Editing a small helical binder against RecU, one trial at a time

The target is RecU, a Holliday junction resolvase: an enzyme that cuts the four-way DNA junctions formed during recombination. The sequence used here may be only one domain of it. The binder is a minibinder of 80 residues, built mostly from helices.

Target sequence: MSTWNSRGLRGSTLEDLVNRTNEQYREKGLALVQKIPTPITPVRMDKDSRHITLAYFDQRSTVDYIGAVQGIPVCFDAKECSAQTFPLANIHPHQVKFMEDFEKQNGVAFFLIFFSYLNEFYYLTFRELMGFWKRMEEGGRKSFRKEELTEEFYLPKKGGVLVPYLEGIKLDLERR

Starting binder: MSEFTKKARELLFLLSDKNADVEERKRRFKELQEALKKVDPDDPDYRPDVILFLVAYTLFKAIMNELGVSDEEFEEWVNS

Co-folded model of the target and the binder:
Amino acid sequence: MSTWNSRGLRGSTLEDLVNRTNEQYREKGLALVQKIPTPITPVRMDKDSRHITLAYFDQRSTVDYIGAVQGIPVCFDAKECSAQTFPLANIHPHQVKFMEDFEKQNGVAFFLIFFSYLNEFYYLTFRELMGFWKRMEEGGRKSFRKEELTEEFYLPKKGGVLVPYLEGIKLDLERR
Amino acid sequence: MSEFTKKARELLFLLSDKNADVEERKRRFKELQEALKKVDPDDPDYRPDVILFLVAYTLFKAIMNELGVSDEEFEEWVNS
């Protein structure tokens, strides 16, 4: 359990914690990560630019964050969970498709899940998500329980950053 | 790894390198932009290439914003 959480909760949202972490990673030269809400403006109004623009505008918020870690493209969303069960309805199918396409280009896609009642951050790999997602699509549960998660992907509580998700990315890459 | 992905990763590395020359970043970005135009839009791999380009675009814009280039100025340059 992180001892900094009382200070982080005094006016900080999960978004604030991640944004401050991204600043810390940038300052340390470890990663360049940007929060997306800005729509991509068309690059010239030709046929190919319109395909890109139309697709993106229809799915404005496909992920919250994109970036690069030593040239490796990364993308993720941050989700808060106040219970032992995470409903898959919190994840939009278009987010899954975006992340699938992202990983086809050898990028790294994941979710950061903040279990607020325990002050724990879990790094949910895209492949672990797809296991739960496929189970749901095949008629199984539309959720997963915290106890189903892989213990090694809980983020460490030590260190010089607020949400040390680069540790998760490192482990994710090692397990590929 | 496709040639497009290699170009994109090289640019992403330059964008993360705070010592990188801004003019080199601009040149590499325009090369990636031109490479995207050559990808067949009907190819099933087109969408992943677009996504990777959007990563580079978003990060480069953020860097240029820090240097005082507005979103509008950056978009104008990209479209030039």

The site on the target is a mixed surface. Its greasy part is made by strand residues L32, I66, G67, A68 and P73, together with F98 and F102 on a helix. Around that lie polar and charged groups: R26, Q34, D101, K104, Q105 and N106. The starting binder covered it with two helices. From helix 1, T5, R9, L12 and F13 reached the region around Q105, N106, G71 and P73. From helix 3, a run of residues from R47 to E66 crossed the target's helix and strands, with a salt bridge at each end: binder R47 to target D101, and binder E66 to target R26.

Everything below, shapes and rankings alike, was computed by structure prediction; nothing was measured at the bench. Each trial changed one or two residues of the template, meaning the best design so far, and was compared with it.

The first trial made the edit L59→P. L59 sits well inside helix 3, where its side chain lay against the target's L32, Q34 and G67. The edited design came out far behind in the prediction, and the template was unchanged. The model no longer settled on a trustworthy placement for the binder, so there were no new contacts to read. The likely reason is that proline fits poorly in the middle of a helix, and this helix carries much of the interface.

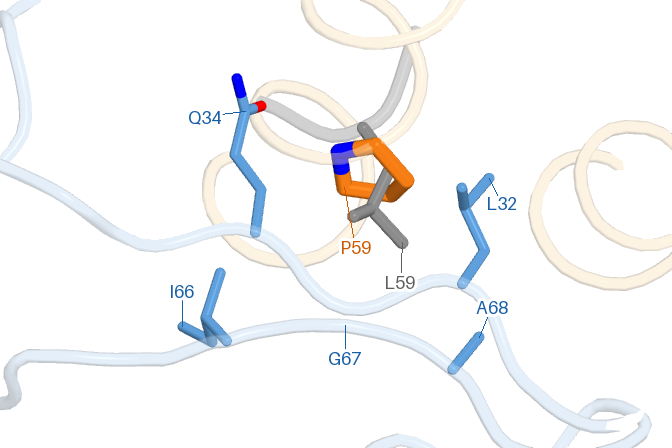
Close-up of L59→P, with the old side chain in gray, the new one in orange and the target's L32, Q34, I66, G67 and A68 in blue. Dashes in these pictures mark polar contacts in a single prediction; the text follows the consensus of the predictions, so the two can differ.

The second trial made the edit T5→A, near the start of helix 1. T5 had a hydrogen bond to the target's Q105. The edited design came out ahead in the prediction and became the new template. Alanine gave up the hydrogen bond but still rested against Q105, and S16, further along the binder, now met the target's A68. The contacts don't fully explain the gain, though they suggest that this hydrogen bond was not essential.

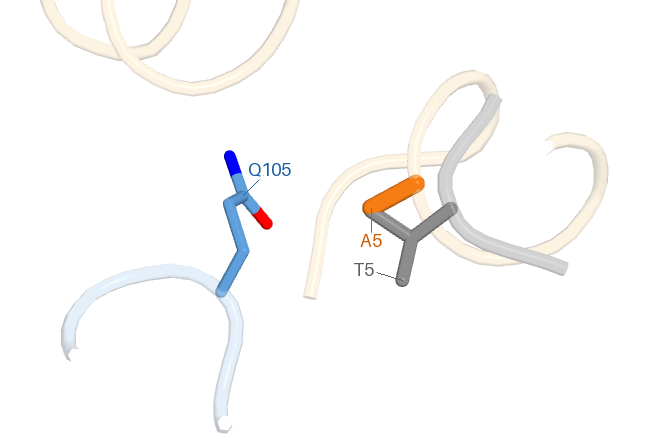
Close-up of T5→A beside the target's Q105.

The third trial combined S2→L, in the loop before helix 1, with P44→A, in the loop before helix 3. Both old residues made only marginal contact, S2 with the target's Q105 and P44 with its K104. The predicted affinity was lower, and neither edit was kept. Neither new side chain held a lasting contact, and A5, L12 and S16 each lost one, while L54 gained the target's Y56. One possible reason is that a greasy leucine gains little beside a polar glutamine, but the two edits weren't tested apart.

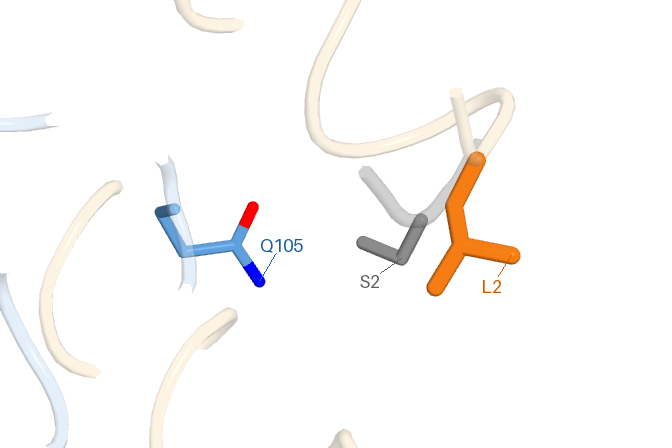
Close-up of S2→L beside the target's Q105.

The fourth trial paired V55→A with T58→V, both on helix 3. V55 had touched the target's I66 and F102, and T58 had touched I66. This time the modelled interface improved, and both edits were carried forward. A55 kept I66 but let go of F102, while V58 held I66 and added P37. Valine is greasier than threonine, which probably suits these nonpolar neighbors, though the trial can't say how much each edit contributed.

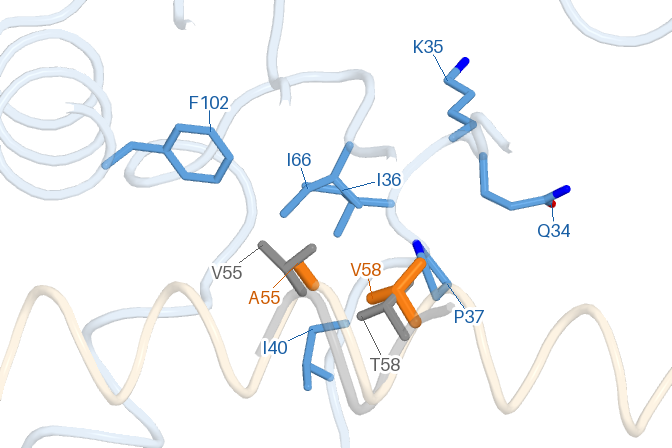
Close-up of V55→A and T58→V, with the target's Q34, K35, I36, P37, I40, I66 and F102.

The fifth trial paired D49→K with I51→T, near the start of helix 3. D49 had a hydrogen bond to the target's Q105, and I51 lay against F98, D101 and F102. The pair came out ahead in the prediction, and the template took on both edits. K49 stayed against Q105 without the hydrogen bond, and T51 kept F98 and F102, gained Y56 and lost D101. At the other end of the binder, M1 now met N106 and the side chain of S2 bonded to Q105, while A5 and S16 lost their contacts. These shifts don't single out a cause, and the edits can't be credited separately.

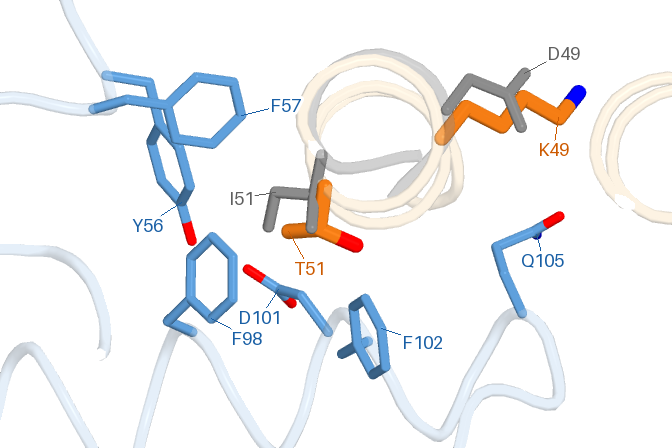
Close-up of D49→K and I51→T, with the target's Y56, F57, F98, D101, F102 and Q105.

The sixth trial returned to position 5 with A5→R and added Y46→T at the start of helix 3. In the template A5 only grazed the target's Q105, and Y46 only grazed T53. The modelled interface deteriorated, so the template stayed as it was. R5 did find partners, a hydrogen bond to the backbone of K104 and contact with Q105. However, M1 lost N106 and S2 lost its hydrogen bond to Q105. Perhaps the bulk of arginine disturbed that end of the binder, but the Y46 edit may also have played a part.

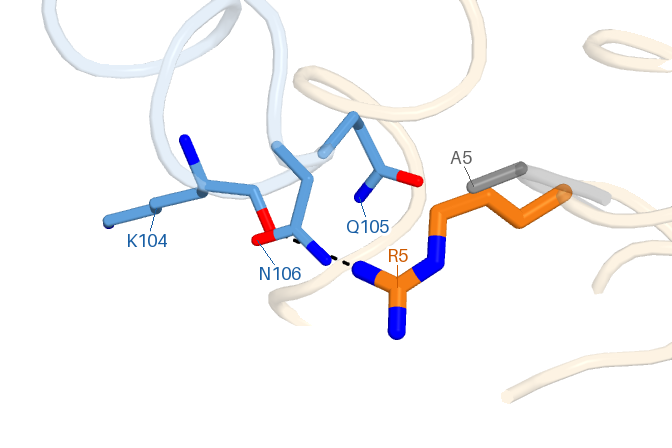
Close-up of A5→R, with the target's K104, Q105 and N106.

The seventh trial made D45→H and R47→K, where helix 3 begins. D45 had only a glancing contact with the target's Q105, whereas R47 lay against Y56 and formed a salt bridge with D101. The prediction put the result level with the template, which was kept. H45 was no closer to Q105 than before, and K47 held Y56 but not the salt bridge. Lysine keeps arginine's positive charge, which may have softened the loss.

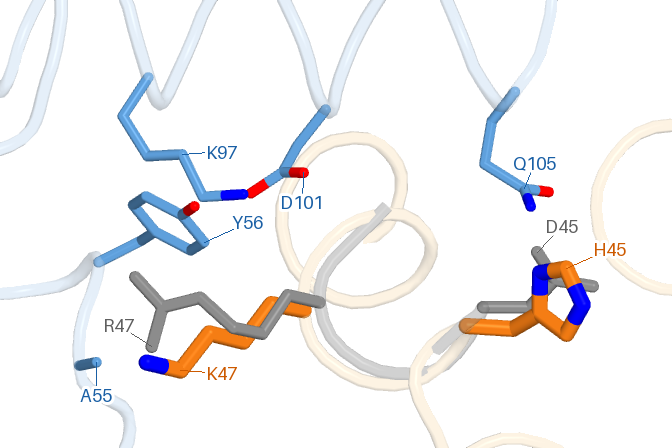
Close-up of D45→H and R47→K, with the target's A55, Y56, K97, D101 and Q105.

The eighth trial made M1→H at the very start of the chain and A62→K late in helix 3. M1 had rested against the target's N106, and A62 against Q34. Predicted affinity was essentially unchanged, and neither edit was adopted. H1 added a hydrogen bond to N106, and K62 added one to Q34 along with contact to L32. But K62 also brought a positive charge near the target's R26, and this repulsion may have offset the gains.

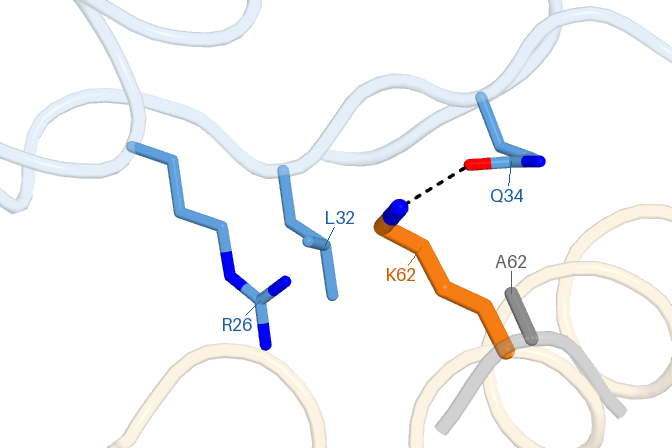
Close-up of A62→K, with the target's R26, L32 and Q34.

The ninth trial made a single edit, E75→Q, on helix 4 at the edge of the interface, where E75 touched the target's T41. It neither gained nor lost in the prediction, and the template carried on. Q75 kept T41 and formed a hydrogen bond to the backbone of P42, while L54 lost its contact with I66. The new bond may simply have been balanced by that loss.

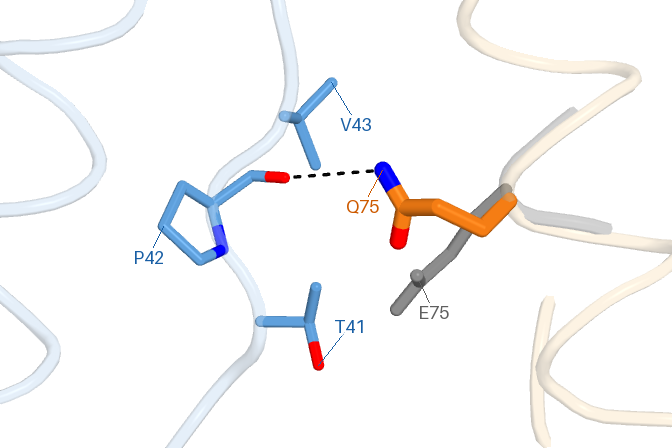
Close-up of E75→Q, with the target's T41, P42 and V43.

The tenth trial made the edit R9→L on helix 1. R9 lay against the target's G71 and P73 and formed a hydrogen bond to the backbone of N106. The edited design fell far behind in the prediction, and the template kept its arginine. The binder was modelled in a different pose, with L9 now against F102 and Q105. Leucine can't replace arginine's polar contact, which probably helps hold the original arrangement.

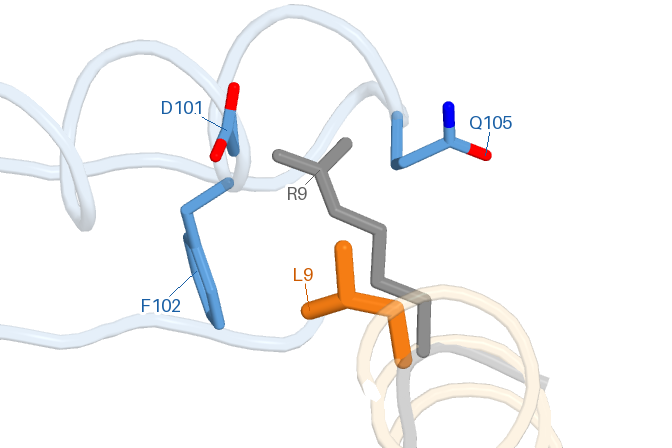
Close-up of R9→L, with the old binder laid onto the new pose and the target's D101, F102 and Q105 drawn.

The eleventh trial made the edit D40→N in the loop after helix 2. D40 had no lasting contact with the target. The prediction scarcely moved, and the template was retained. N40 made no lasting contact either, which fits a position outside the interface.

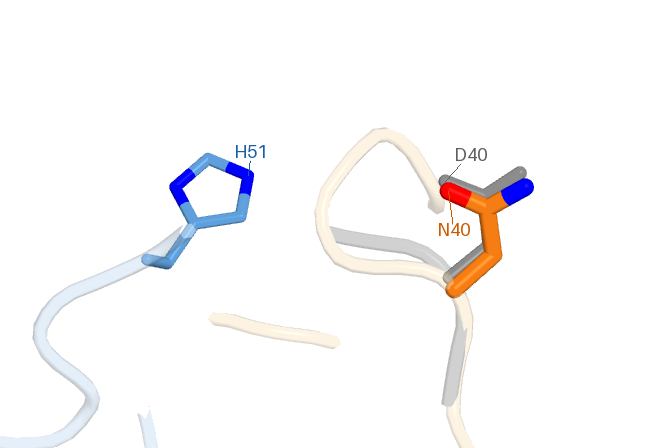
Close-up of D40→N, with the target's H51.

The twelfth trial made the edit L54→Q on helix 3, where L54 lay against the target's F57, I66 and F98. The variant drew level with the template without replacing it. Q54 kept only F98, and R47 lost Y56, while V58 picked up Q34. That a polar side chain cost so little in the prediction isn't explained by the contacts.

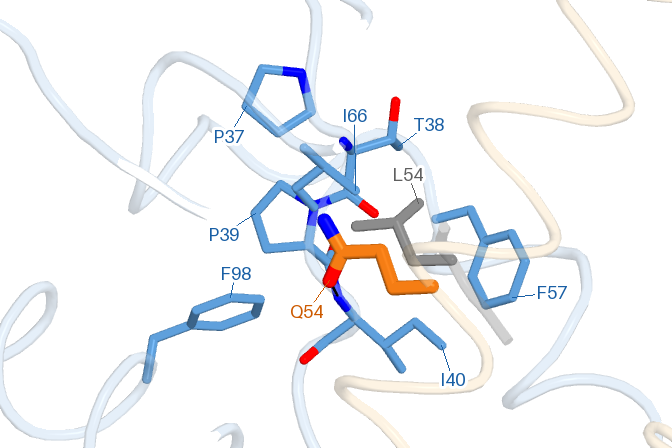
Close-up of L54→Q, with the target's P37, T38, P39, I40, F57, I66 and F98.

The thirteenth trial made V39→L, in the loop after helix 2, and E75→Y on helix 4. V39 had no lasting contact, and E75 touched the target's T41. Again there was no real change in predicted affinity, and the template stood. L39 just grazed R50, and Y75 reached T41 and P42 with a hydrogen bond to the backbone of P42, but L54 lost I66. The larger aromatic ring found more to touch, perhaps too far out to matter much.

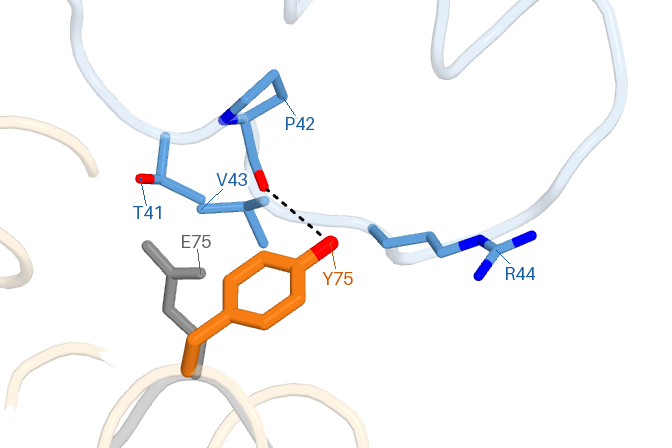
Close-up of E75→Y, with the target's T41, P42, V43 and R44.

The fourteenth trial made R47→I and L54→F, both on helix 3. R47 had its contact with the target's Y56 and its salt bridge to D101; L54 touched F57, I66 and F98. The pair ranked about even with the template, and neither edit was taken up. I47 still met D101 but without a salt bridge, while F54 kept all its old partners and added I36. The extra nonpolar contact from phenylalanine may have made up for the lost charge pairing.

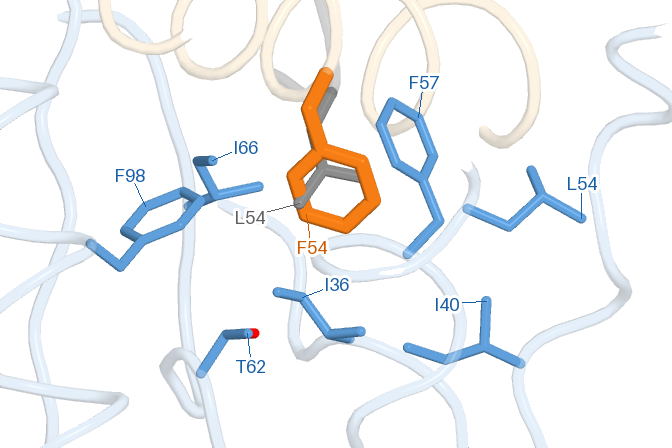
Close-up of L54→F, with the target's I36, I40, L54, F57, T62, I66 and F98.

The fifteenth trial made V50→Q and V58→I, also on helix 3. V50 lay against the target's T53, Y56 and F57, and V58 against I36 and I66. The outcome was a near tie, so the template was not changed. Q50 exchanged its packing for a hydrogen bond to the backbone of T53, and I58 kept I66 while trading I36 for Q34. Isoleucine is as nonpolar as valine, which may be why position 58 accepted it.

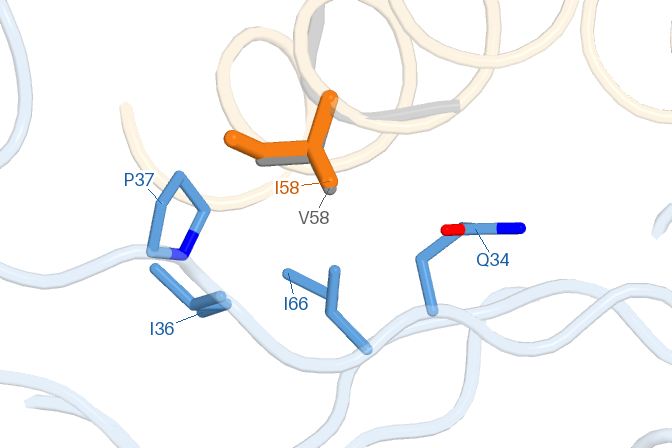
Close-up of V58→I, with the target's Q34, I36, P37 and I66.

That was the last trial. The best design overall was the template that came out of the fifth trial, carrying T5→A, D49→K, I51→T, V55→A and T58→V. It ranked far ahead of the starting binder in the prediction, with a confidently modelled interface.

Final binder: MSEFAKKARELLFLLSDKNADVEERKRRFKELQEALKKVDPDDPDYRPKVTLFLAAYVLFKAIMNELGVSDEEFEEWVNS

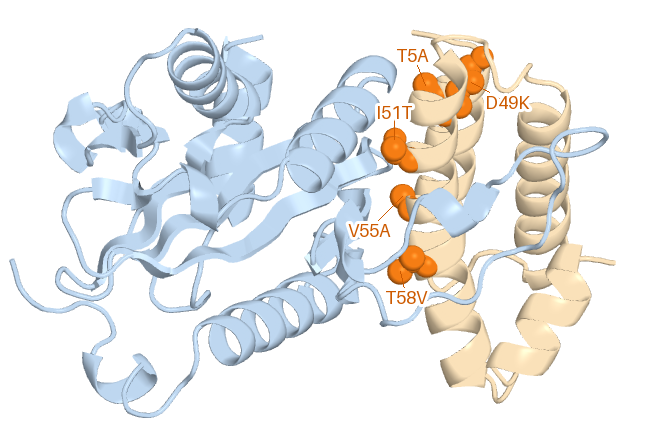
The whole final complex, with the target in pale blue, the binder in pale orange and the side chains that differ from the start shown as orange spheres.

What does this target want from a binder? The predictions favor an intact helix 3 laid across the target's helix and strands, with no proline in its middle. The proline result speaks for the helix, not for leucine in particular at position 59. They also favor arginine at position 9, beside G71, P73 and N106: its replacement by leucine was tested alone and was costly. At position 5, small alanine was preferred to threonine, and arginine did worse, though alongside another edit.

Facing I66, position 58 seems to want a compact nonpolar side chain, valine or isoleucine, and alanine is acceptable at 55. Lysine at 49 and threonine at 51 are favored as a pair, with their separate shares unknown. Position 54 tolerated glutamine, and phenylalanine in company, so its leucine looks replaceable. The salt bridge from R47 to D101 is reasonable to keep, but two paired trials without it held level. Position 75, at the edge, offered no predicted gain from glutamine or from tyrosine paired with another edit. What the predictions advise against is breaking helix 3, giving up R9, and assuming that one more contact or hydrogen bond will mean tighter binding.